# Changing a minibinder against a Bacteroidota ParB/Sulfiredoxin domain-containing protein

Target sequence: MGKLTAIEIHEILNKHNVELAPTQAKLSIPIINRIYKKMVLGIDFNKIKVCGKLIIDGHHRYVSSIIANIEIGKTKTRKNKATIMYKWSEVKFVTTDWDRASKIKRINLMDAKYNDIPLEKIVEMTK

Starting binder sequence: MSEKEKKLEKRKLELLKKLREVFRKYRKKEAKSPEGKAVMMAMIDLYFDFDFTNVTYESLIEAFRKKYEKYKKEIEELYNQ

Structure prediction before any mutation:
């Protein structure tokens, strides 16, 4: 899985003139890597949620899609008064994995169902 | 993971990304179709089974084509049962 660095992710985001803005100030590189690898191999993901140009849900999927050079679906949702817009330059890409093994397993089950492929194939990808 | 293994993993994913982009018309239109699913299954197989240490463009393309045709046939047979 060629480990992505925060510097590499920032360079890619700057290069691509990304259209959407984040509403989270931190994102997890291990999560981005797992999603990126799945996207490269052709695994399809659910739409992210947006309000105007703001990402409300699906930040990791959005970033991974930019890195993988694929389009990800978007669906409209609402923001609230606590929603804060950040610049991508302000986002800290951290090396801490926010997902525990049990959550990774649940996500793999959902991905297998969504893509109609054997769970074993997806599990091997995340080992 | 050693630095050697990290570099190989990165190269593997970059080559597979390029391969996927060559065949993206199958994936773009019909992710749930036999063709789209066969592309995905072939890509996953290559990730695990193909020897990227001695890769040539021709060897990667040929390996992909064989995997793709195998999966496409298998999936079409399931649809016809």
């Amino acid at each position: 899985m060629g480990k992505l660095t925060a510097i590499e992710i920032h360079e890619i985001l700057n290069k691509h003139n990304v259209e959407l803005a984040p509403t989270q100030a931190k994102l997890s590189i291990p999560i981005i890597n797992r999603i990126y690898k799945k996207m490269v191999l052709g695994i399809d993901f659910n739409k992210i949620k947006v309000c105007g140009k703001l990402i409300i849900d699906g930040h990791h999927r959005y970033v991974s899609s930019i890195i993988a050079n694929i389009e990800i679906g978007k669906t409209k949702t609402r923001k609230n008064k606590a929603t804060i817009m950040y610049k991508w330059s302000e986002v800290k890409f951290v090396t801490t994995d926010w997902d525990r093994a049990s959550k990774i397993k649940r996500i793999n089950l959902m991905d297998a169902k969504y893509n109609d492929i054997p769970l074993e194939k997806i599990v091997e990808m995340t080992k | 993971m050693s630095e050697k293994e990290k570099k190989l993993e990165k190269r593997k994913l970059e080559l597979l990304k390029k391969l996927r982009e060559v065949f993206r018309k199958y994936r773009k239109k019909e992710a749930k179709s036999p063709e789209g699913k066969a592309v995905m299954m072939a890509m996953i197989d290559l990730y695990f089974d193909f020897d990227f240490t001695n890769v040539t463009y021709e060897s990667l393309i040929e390996a992909f084509r064989k995997k793709y045709e195998k999966y496409k046939k298998e999936i079409e047979e399931l649809y016809n049962q």

All structures here are computed, and the effects on binding are estimates from those models, untested by experiment.

## Design 1: M43L

The M43L variant's predicted engagement with the target fades sharply. In the starting binder, Met43 of helix 2 lies against target Leu41. Leucine is also hydrophobic, though shorter and branched, yet the model can no longer place the binder reliably, so contacts cannot explain the loss. The starting binder remains the parent.

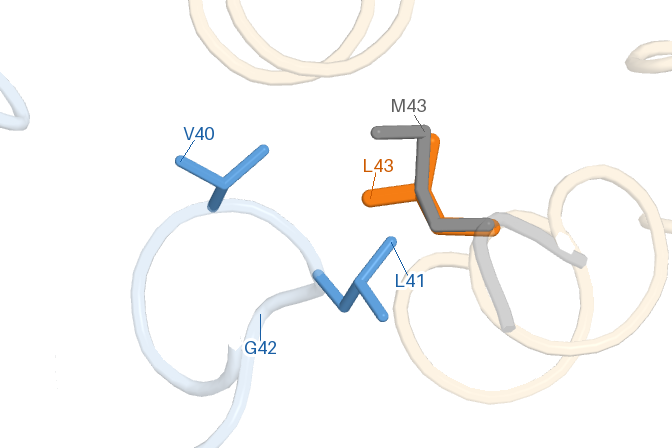
M43L beside target Val40, Leu41 and Gly42, with the old side chain gray, the new one orange and target residues blue. Each close-up shows one of several predicted models, with close polar atoms joined by dashes; the description keeps to bonds found in a majority of the models.

## Design 2: R20K and D45G

Predicted binding after R20K and D45G is greatly reduced. In the parent, Arg20 of helix 1 hydrogen-bonds to the backbone of target Val40 and Ala68, while Asp45 of helix 2 forms a salt bridge with target Lys121. Lysine offers fewer hydrogen-bond donors, and glycine removes the charge and tends to loosen helices. With no dependable model of this complex, either could be responsible.

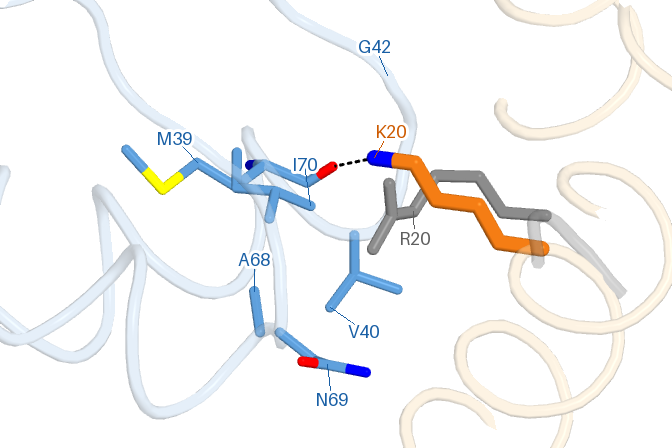
R20K near target Met39, Val40 and Ala68.

## Design 3: K6E

If K6E is introduced, binding is expected to improve. Lys6, early in helix 1, only grazes target Gly2. Glutamate reaches target Lys3 and forms a salt bridge, so the gain plausibly comes from placing a negative charge beside a positive one. This design becomes the parent.

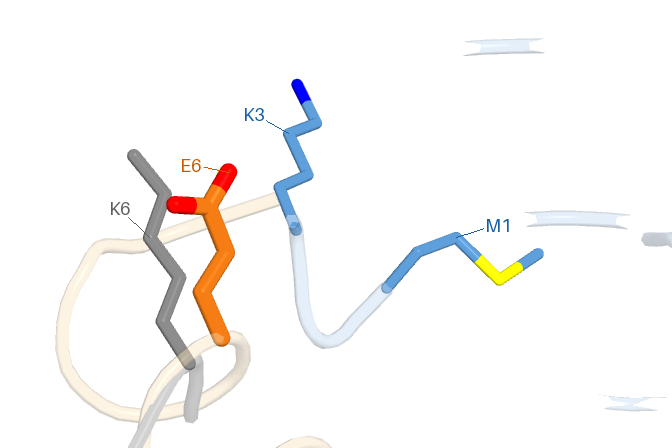
K6E with target Met1 and Lys3.

## Design 4: A31R and M40R

The variant with A31R and M40R is predicted to engage the target more strongly. Ala31, in the loop after helix 1, hardly reaches target Asp44. Arg31 lies against that residue and target Tyr114, hydrogen-bonding to the tyrosine's backbone as binder Lys32 stops doing so.

In helix 2, Arg40 keeps methionine's contacts with target Gly42, Ile43 and Asn115, loses target Ile117, and adds a salt bridge to target Asp44 and a hydrogen bond to the Asn115 backbone. Binder Arg27 also pairs with target Asp44. This acidic spot seems to welcome positive charge, and both changes carry forward.

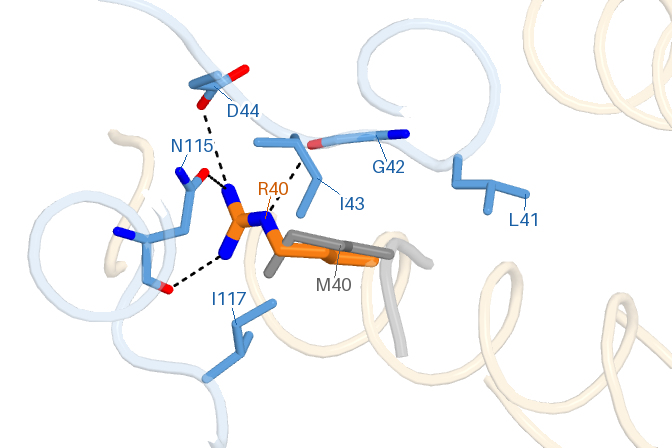
M40R among target Gly42, Ile43, Asp44, Asn115 and Ile117.

## Design 5: R40M

Modelled binding after R40M is reduced. This reversal tests position 40 alone. Methionine regains target Ile117 but cannot make arginine's salt bridge or backbone hydrogen bond. Binder Arg31 leaves target Tyr114 and bridges to target Asp44, which binder Arg27 releases. Arginine apparently contributes in its own right, combining a long nonpolar stem with a charged tip, and the parent keeps it.

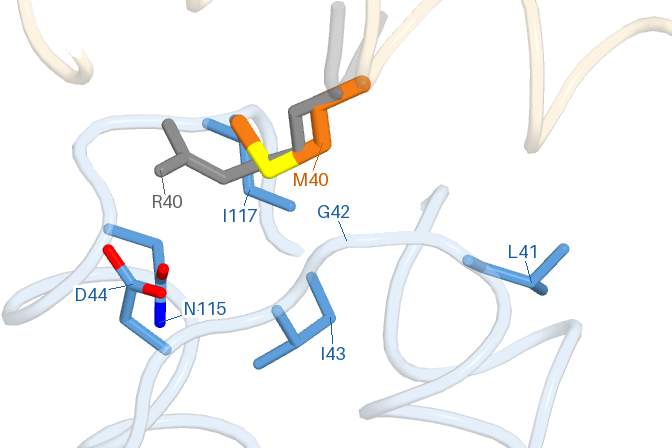
R40M with target Asp44, Asn115 and Ile117.

## Design 6: L16V

With L16V, binding is expected to weaken greatly. Leu16 of helix 1 brushes target Val40 and Leu41. Valine settles against Val40, but binder Arg40 loses its contact with target Ile43 and its bond to the target Asn115 backbone. Valine is shorter and less suited to helices, so it may disturb how the binder's helices sit. The parent is unchanged.

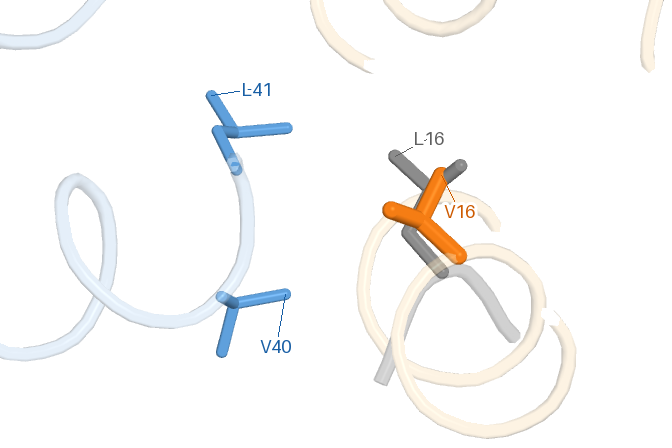
L16V next to target Val40 and Leu41.

## Design 7: K37Q and I44V

Predicted engagement falls steeply with K37Q and I44V, both in helix 2. Gln37 still touches target Asp116 but lacks the charge for lysine's salt bridge, which binder Lys32 takes up. Val44 retains target Lys121 and Met125 but, a carbon smaller than isoleucine, loses target Leu41. Lost charge, thinner hydrophobic contact or both could be the cause. Neither change is kept.

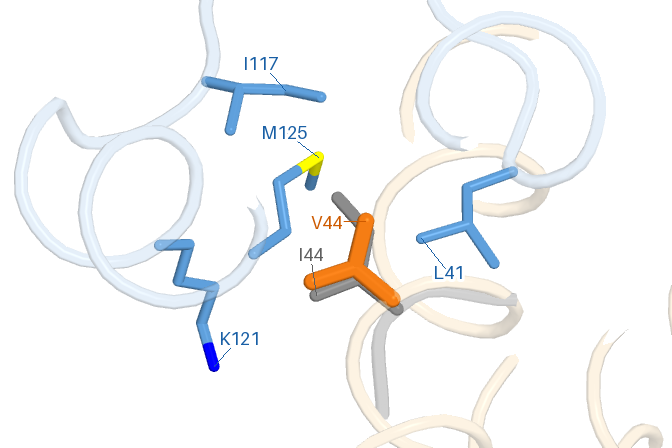
I44V among target Leu41, Ile117, Lys121 and Met125.

## Design 8: E9L

Computed binding after E9L is weaker. Glu9 of helix 1 rests against target Met1 and Gly2 and forms a salt bridge with target Lys37. Leucine preserves the first contacts and loses the bridge, suggesting that charge is what matters here. The parent retains Glu9.

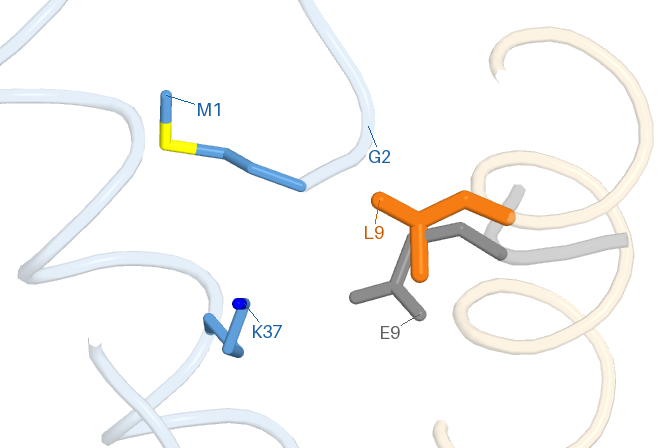
E9L with target Met1, Gly2 and Lys37.

## Design 9: F48L

If the binder takes F48L, binding is predicted to strengthen. Both phenylalanine and leucine at this helix 2 position lie against target Glu124. The differences appear elsewhere: binder Tyr47 gains contact with target Met125, and binder Leu16 with target Leu41. Removing the bulky ring may let the hydrophobic surfaces fit more closely. This is the new parent.

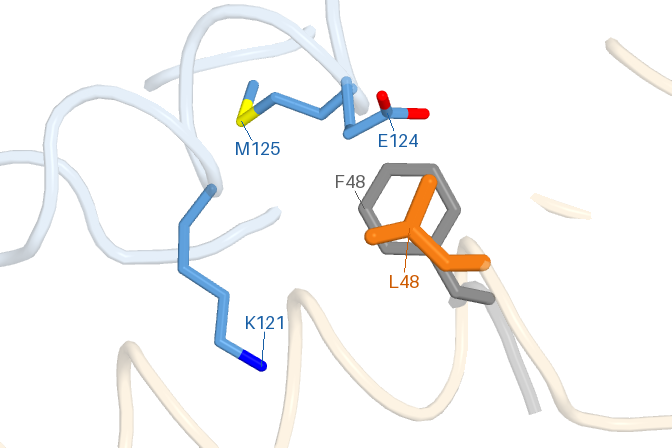
F48L beside target Lys121, Glu124 and Met125.

## Design 10: M41L and D45P

The M41L and D45P variant's modelled engagement drops sharply. Met41 of helix 2 spans target Ile117, Pro118 and Lys121, whereas leucine only skims Ile117. Pro45 gives up the salt bridge to target Lys121, and proline, lacking a backbone NH, can distort a helix. Both are credible causes, and both changes are discarded.

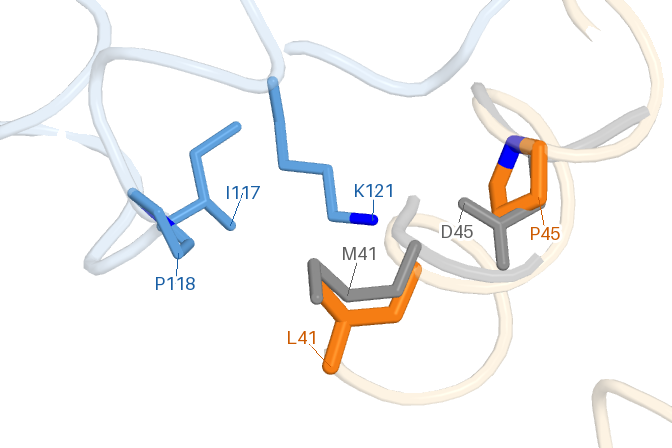
M41L and D45P facing target Ile117, Pro118 and Lys121.

## Design 11: K10S and K37R

Predicted binding after K10S and K37R is about the same. Lys10 of helix 1 touches target Met1, with a hydrogen bond between their backbones, while serine makes no lasting contact. Arg37 trades lysine's salt bridge with target Asp116 for a bond to its backbone, and binder Lys32 supplies the bridge. Both changes may be tolerated, or their effects may cancel. The parent stays.

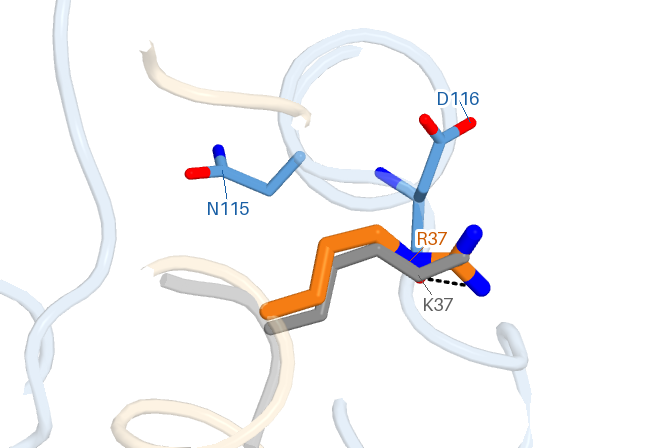
K37R with target Asn115 and Asp116.

## Design 12: R11E and R20N

With R11E and R20N in helix 1, binding is expected to stay about level. Arg11 scarcely meets target Met1, and glutamate has no persistent partner. Arg20 lies against target Val40, whereas asparagine hydrogen-bonds to its backbone. Binder Glu6 and Lys10 gain salt bridges to target Lys3 and Glu8, respectively. Arginine seems dispensable at position 20 in this combination, but the parent is retained.

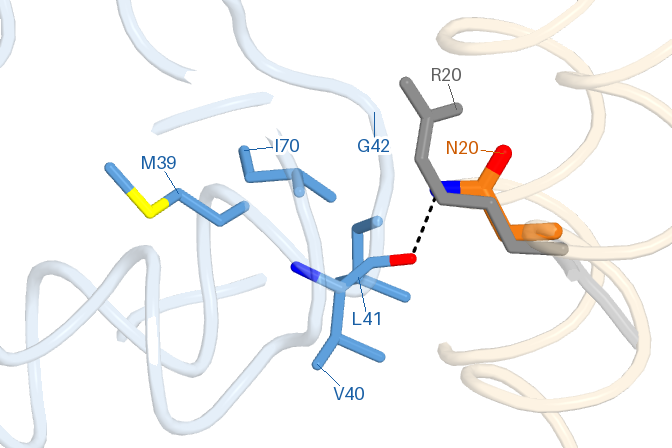
R20N near target Met39, Val40 and Leu41.

## Design 13: E6L and Y47E

Predicted engagement declines greatly with E6L and Y47E. In this parent, Glu6 only brushes the target's N terminus. Tyr47 of helix 2 does more, hydrogen-bonding to target Lys37 and covering target Leu41 and Met125. Replacing its ring with a charge beside hydrophobic residues looks the likelier problem, but the model yields no trustworthy arrangement and the changes are not separated. Neither carries forward.

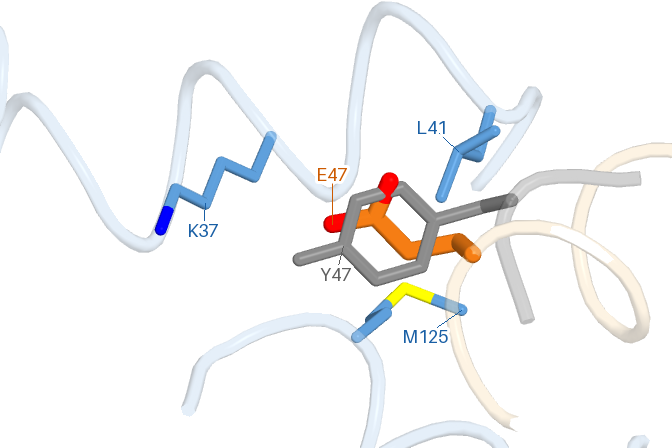
Y47E with target Lys37, Leu41 and Met125.

## Design 14: E9F and Y71L

Modelled binding after E9F and Y71L is much weaker. Phe9 touches target Gly2 but cannot bridge to target Lys37. In helix 3, Leu71 loses tyrosine's faint contact with target Lys121. Binder Leu13 also leaves target Lys37, and binder Glu21 loses its hydrogen bond to target Asn69. The missing bridge echoes E9L, though Y71L may add to the damage. The parent stands.

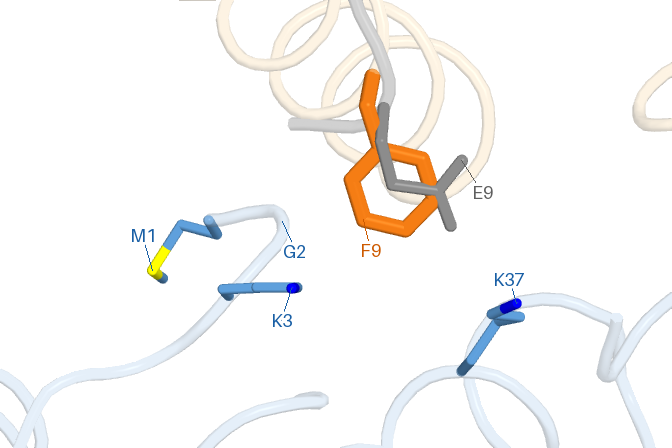
E9F among target Met1, Gly2, Lys3 and Lys37.

## Design 15: E9R and E21D

If E9R and E21D are introduced, binding is expected to weaken. Arg9 replaces the salt bridge to target Lys37 with a like charge and only grazes target Gly2. Further along helix 1, Asp21 appears too short to keep glutamate's hydrogen bond to target Asn69. Either loss could matter, and the parent keeps both glutamates.

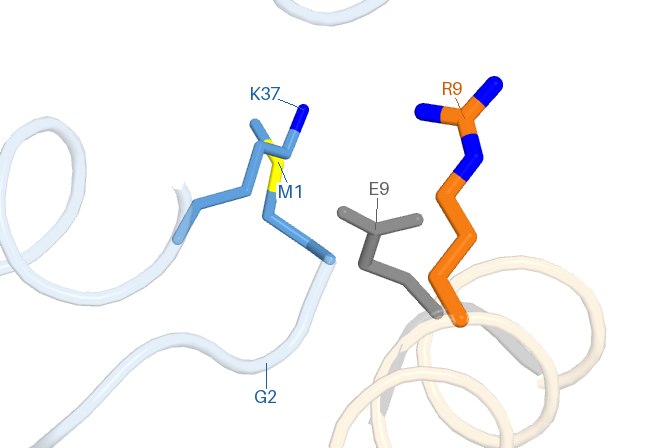
E9R near target Met1, Gly2 and Lys37.

## Design 16: R27M and G36K

The variant with R27M and G36K shows stronger predicted engagement. In the parent, neither Arg27 of helix 1 nor Gly36 of helix 2 holds a consistent target contact. Met27 now rests on target Gly42, and Lys36 forms a salt bridge with target Asp44. Lysine also suits a helix better than glycine. The credit cannot be divided, and both changes enter the parent.

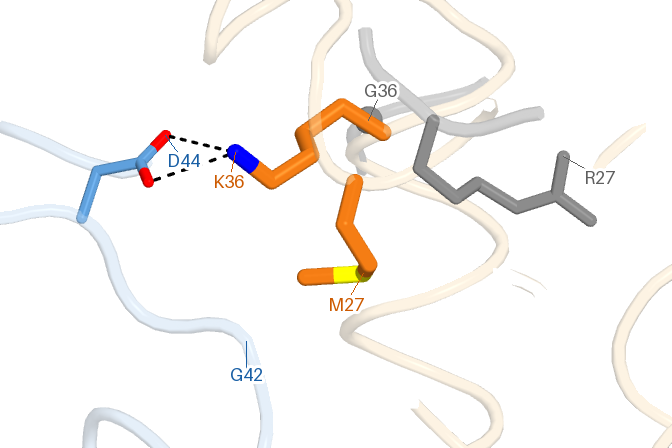
R27M and G36K with target Gly42 and Asp44.

## Design 17: M43L and D49E

Predicted binding after M43L and D49E is improved. Leu43 lies against target Leu41, as methionine does. Asp49, also in helix 2, has no regular partner, and the longer glutamate just reaches target Lys121. These small differences do not explain the gain. M43L alone fares very badly in the starting binder, so its effect seems to depend on D49E or the intervening changes. This design becomes the parent.

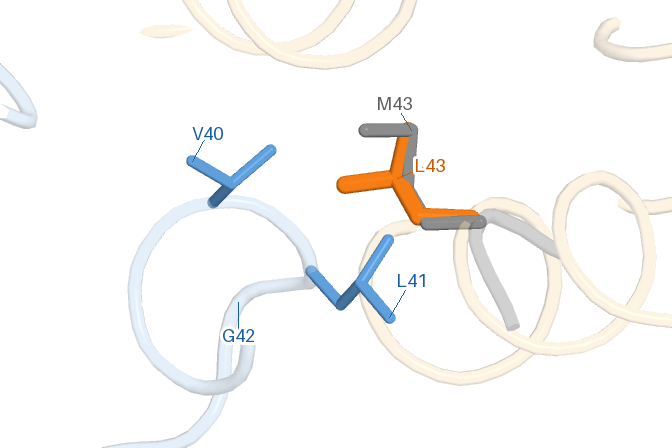
M43L alongside target Val40, Leu41 and Gly42.

## Design 18: L16R

With L16R, binding is expected to weaken severely. Arginine still touches target Leu41, as leucine does, but brings charge to a hydrophobic spot. Binder Lys17, Glu21 and Ile44 lose contacts with target Val40, Asn69 and Ile117, respectively. Together with L16V, this suggests the position needs both leucine's shape and its nonpolar character. The parent is kept.

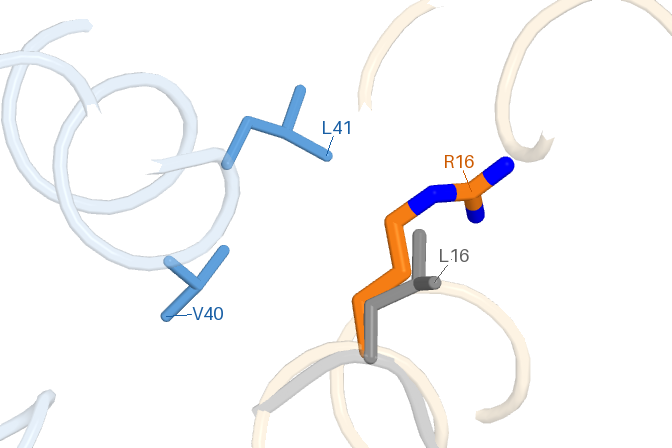
L16R beside target Val40 and Leu41.

## The best design

Design 17 is the best overall, with a confidently modelled interface and far better predicted binding than the start. It carries K6E, R27M, A31R, G36K, M40R, M43L, F48L and D49E.

Final binder sequence: MSEKEEKLEKRKLELLKKLREVFRKYMKKERKSPEKKAVRMALIDLYLEFDFTNVTYESLIEAFRKKYEKYKKEIEELYNQ

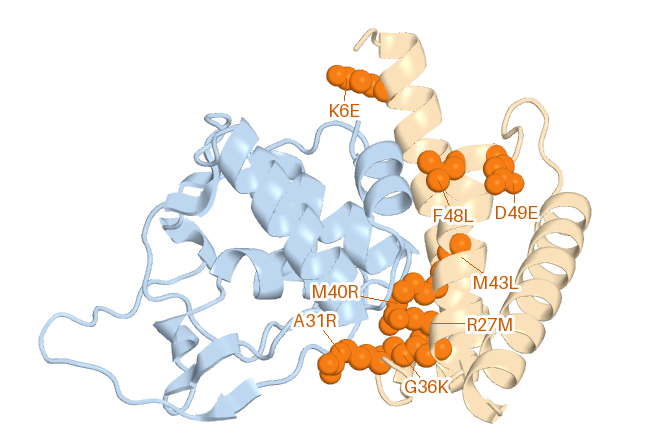
The final complex, with the target pale blue, the binder pale orange and side chains that differ from the start as orange spheres.

## What this target wants from a binder

The predictions favor a hydrophobic center built from helices 1 and 2. Binder Leu16, Leu43 and Tyr47 meet target Leu41, while binder Met41, Ile44 and Leu48 cover the surface formed by target Ile117, Pro118 and Met125. Single changes support leucine at position 16 and leucine over phenylalanine at 48. Evidence for positions 41, 44 and 47 comes only from paired changes, and Leu43 depends on context.

Around that center, the models prefer complementary charge. Target Asp44 and Asp116 draw positive side chains at binder positions 32, 36, 37 and 40, with Arg40 the best supported and Arg31 also lying against target Asp44. Target Lys37 and Lys121 pair with binder Glu9 and Asp45. Glutamate also beats lysine at binder position 6, although its salt bridge comes and goes. Positions 10, 11 and 20 appear more forgiving in some combinations.

The predictions argue against removing the negative charge at binder position 9, shortening or charging Leu16, and returning Arg40 to methionine. With less certainty, they also discourage glycine or proline at 45, shorter side chains at 41 and 44, a neutral one at 37, and an acid in place of Tyr47.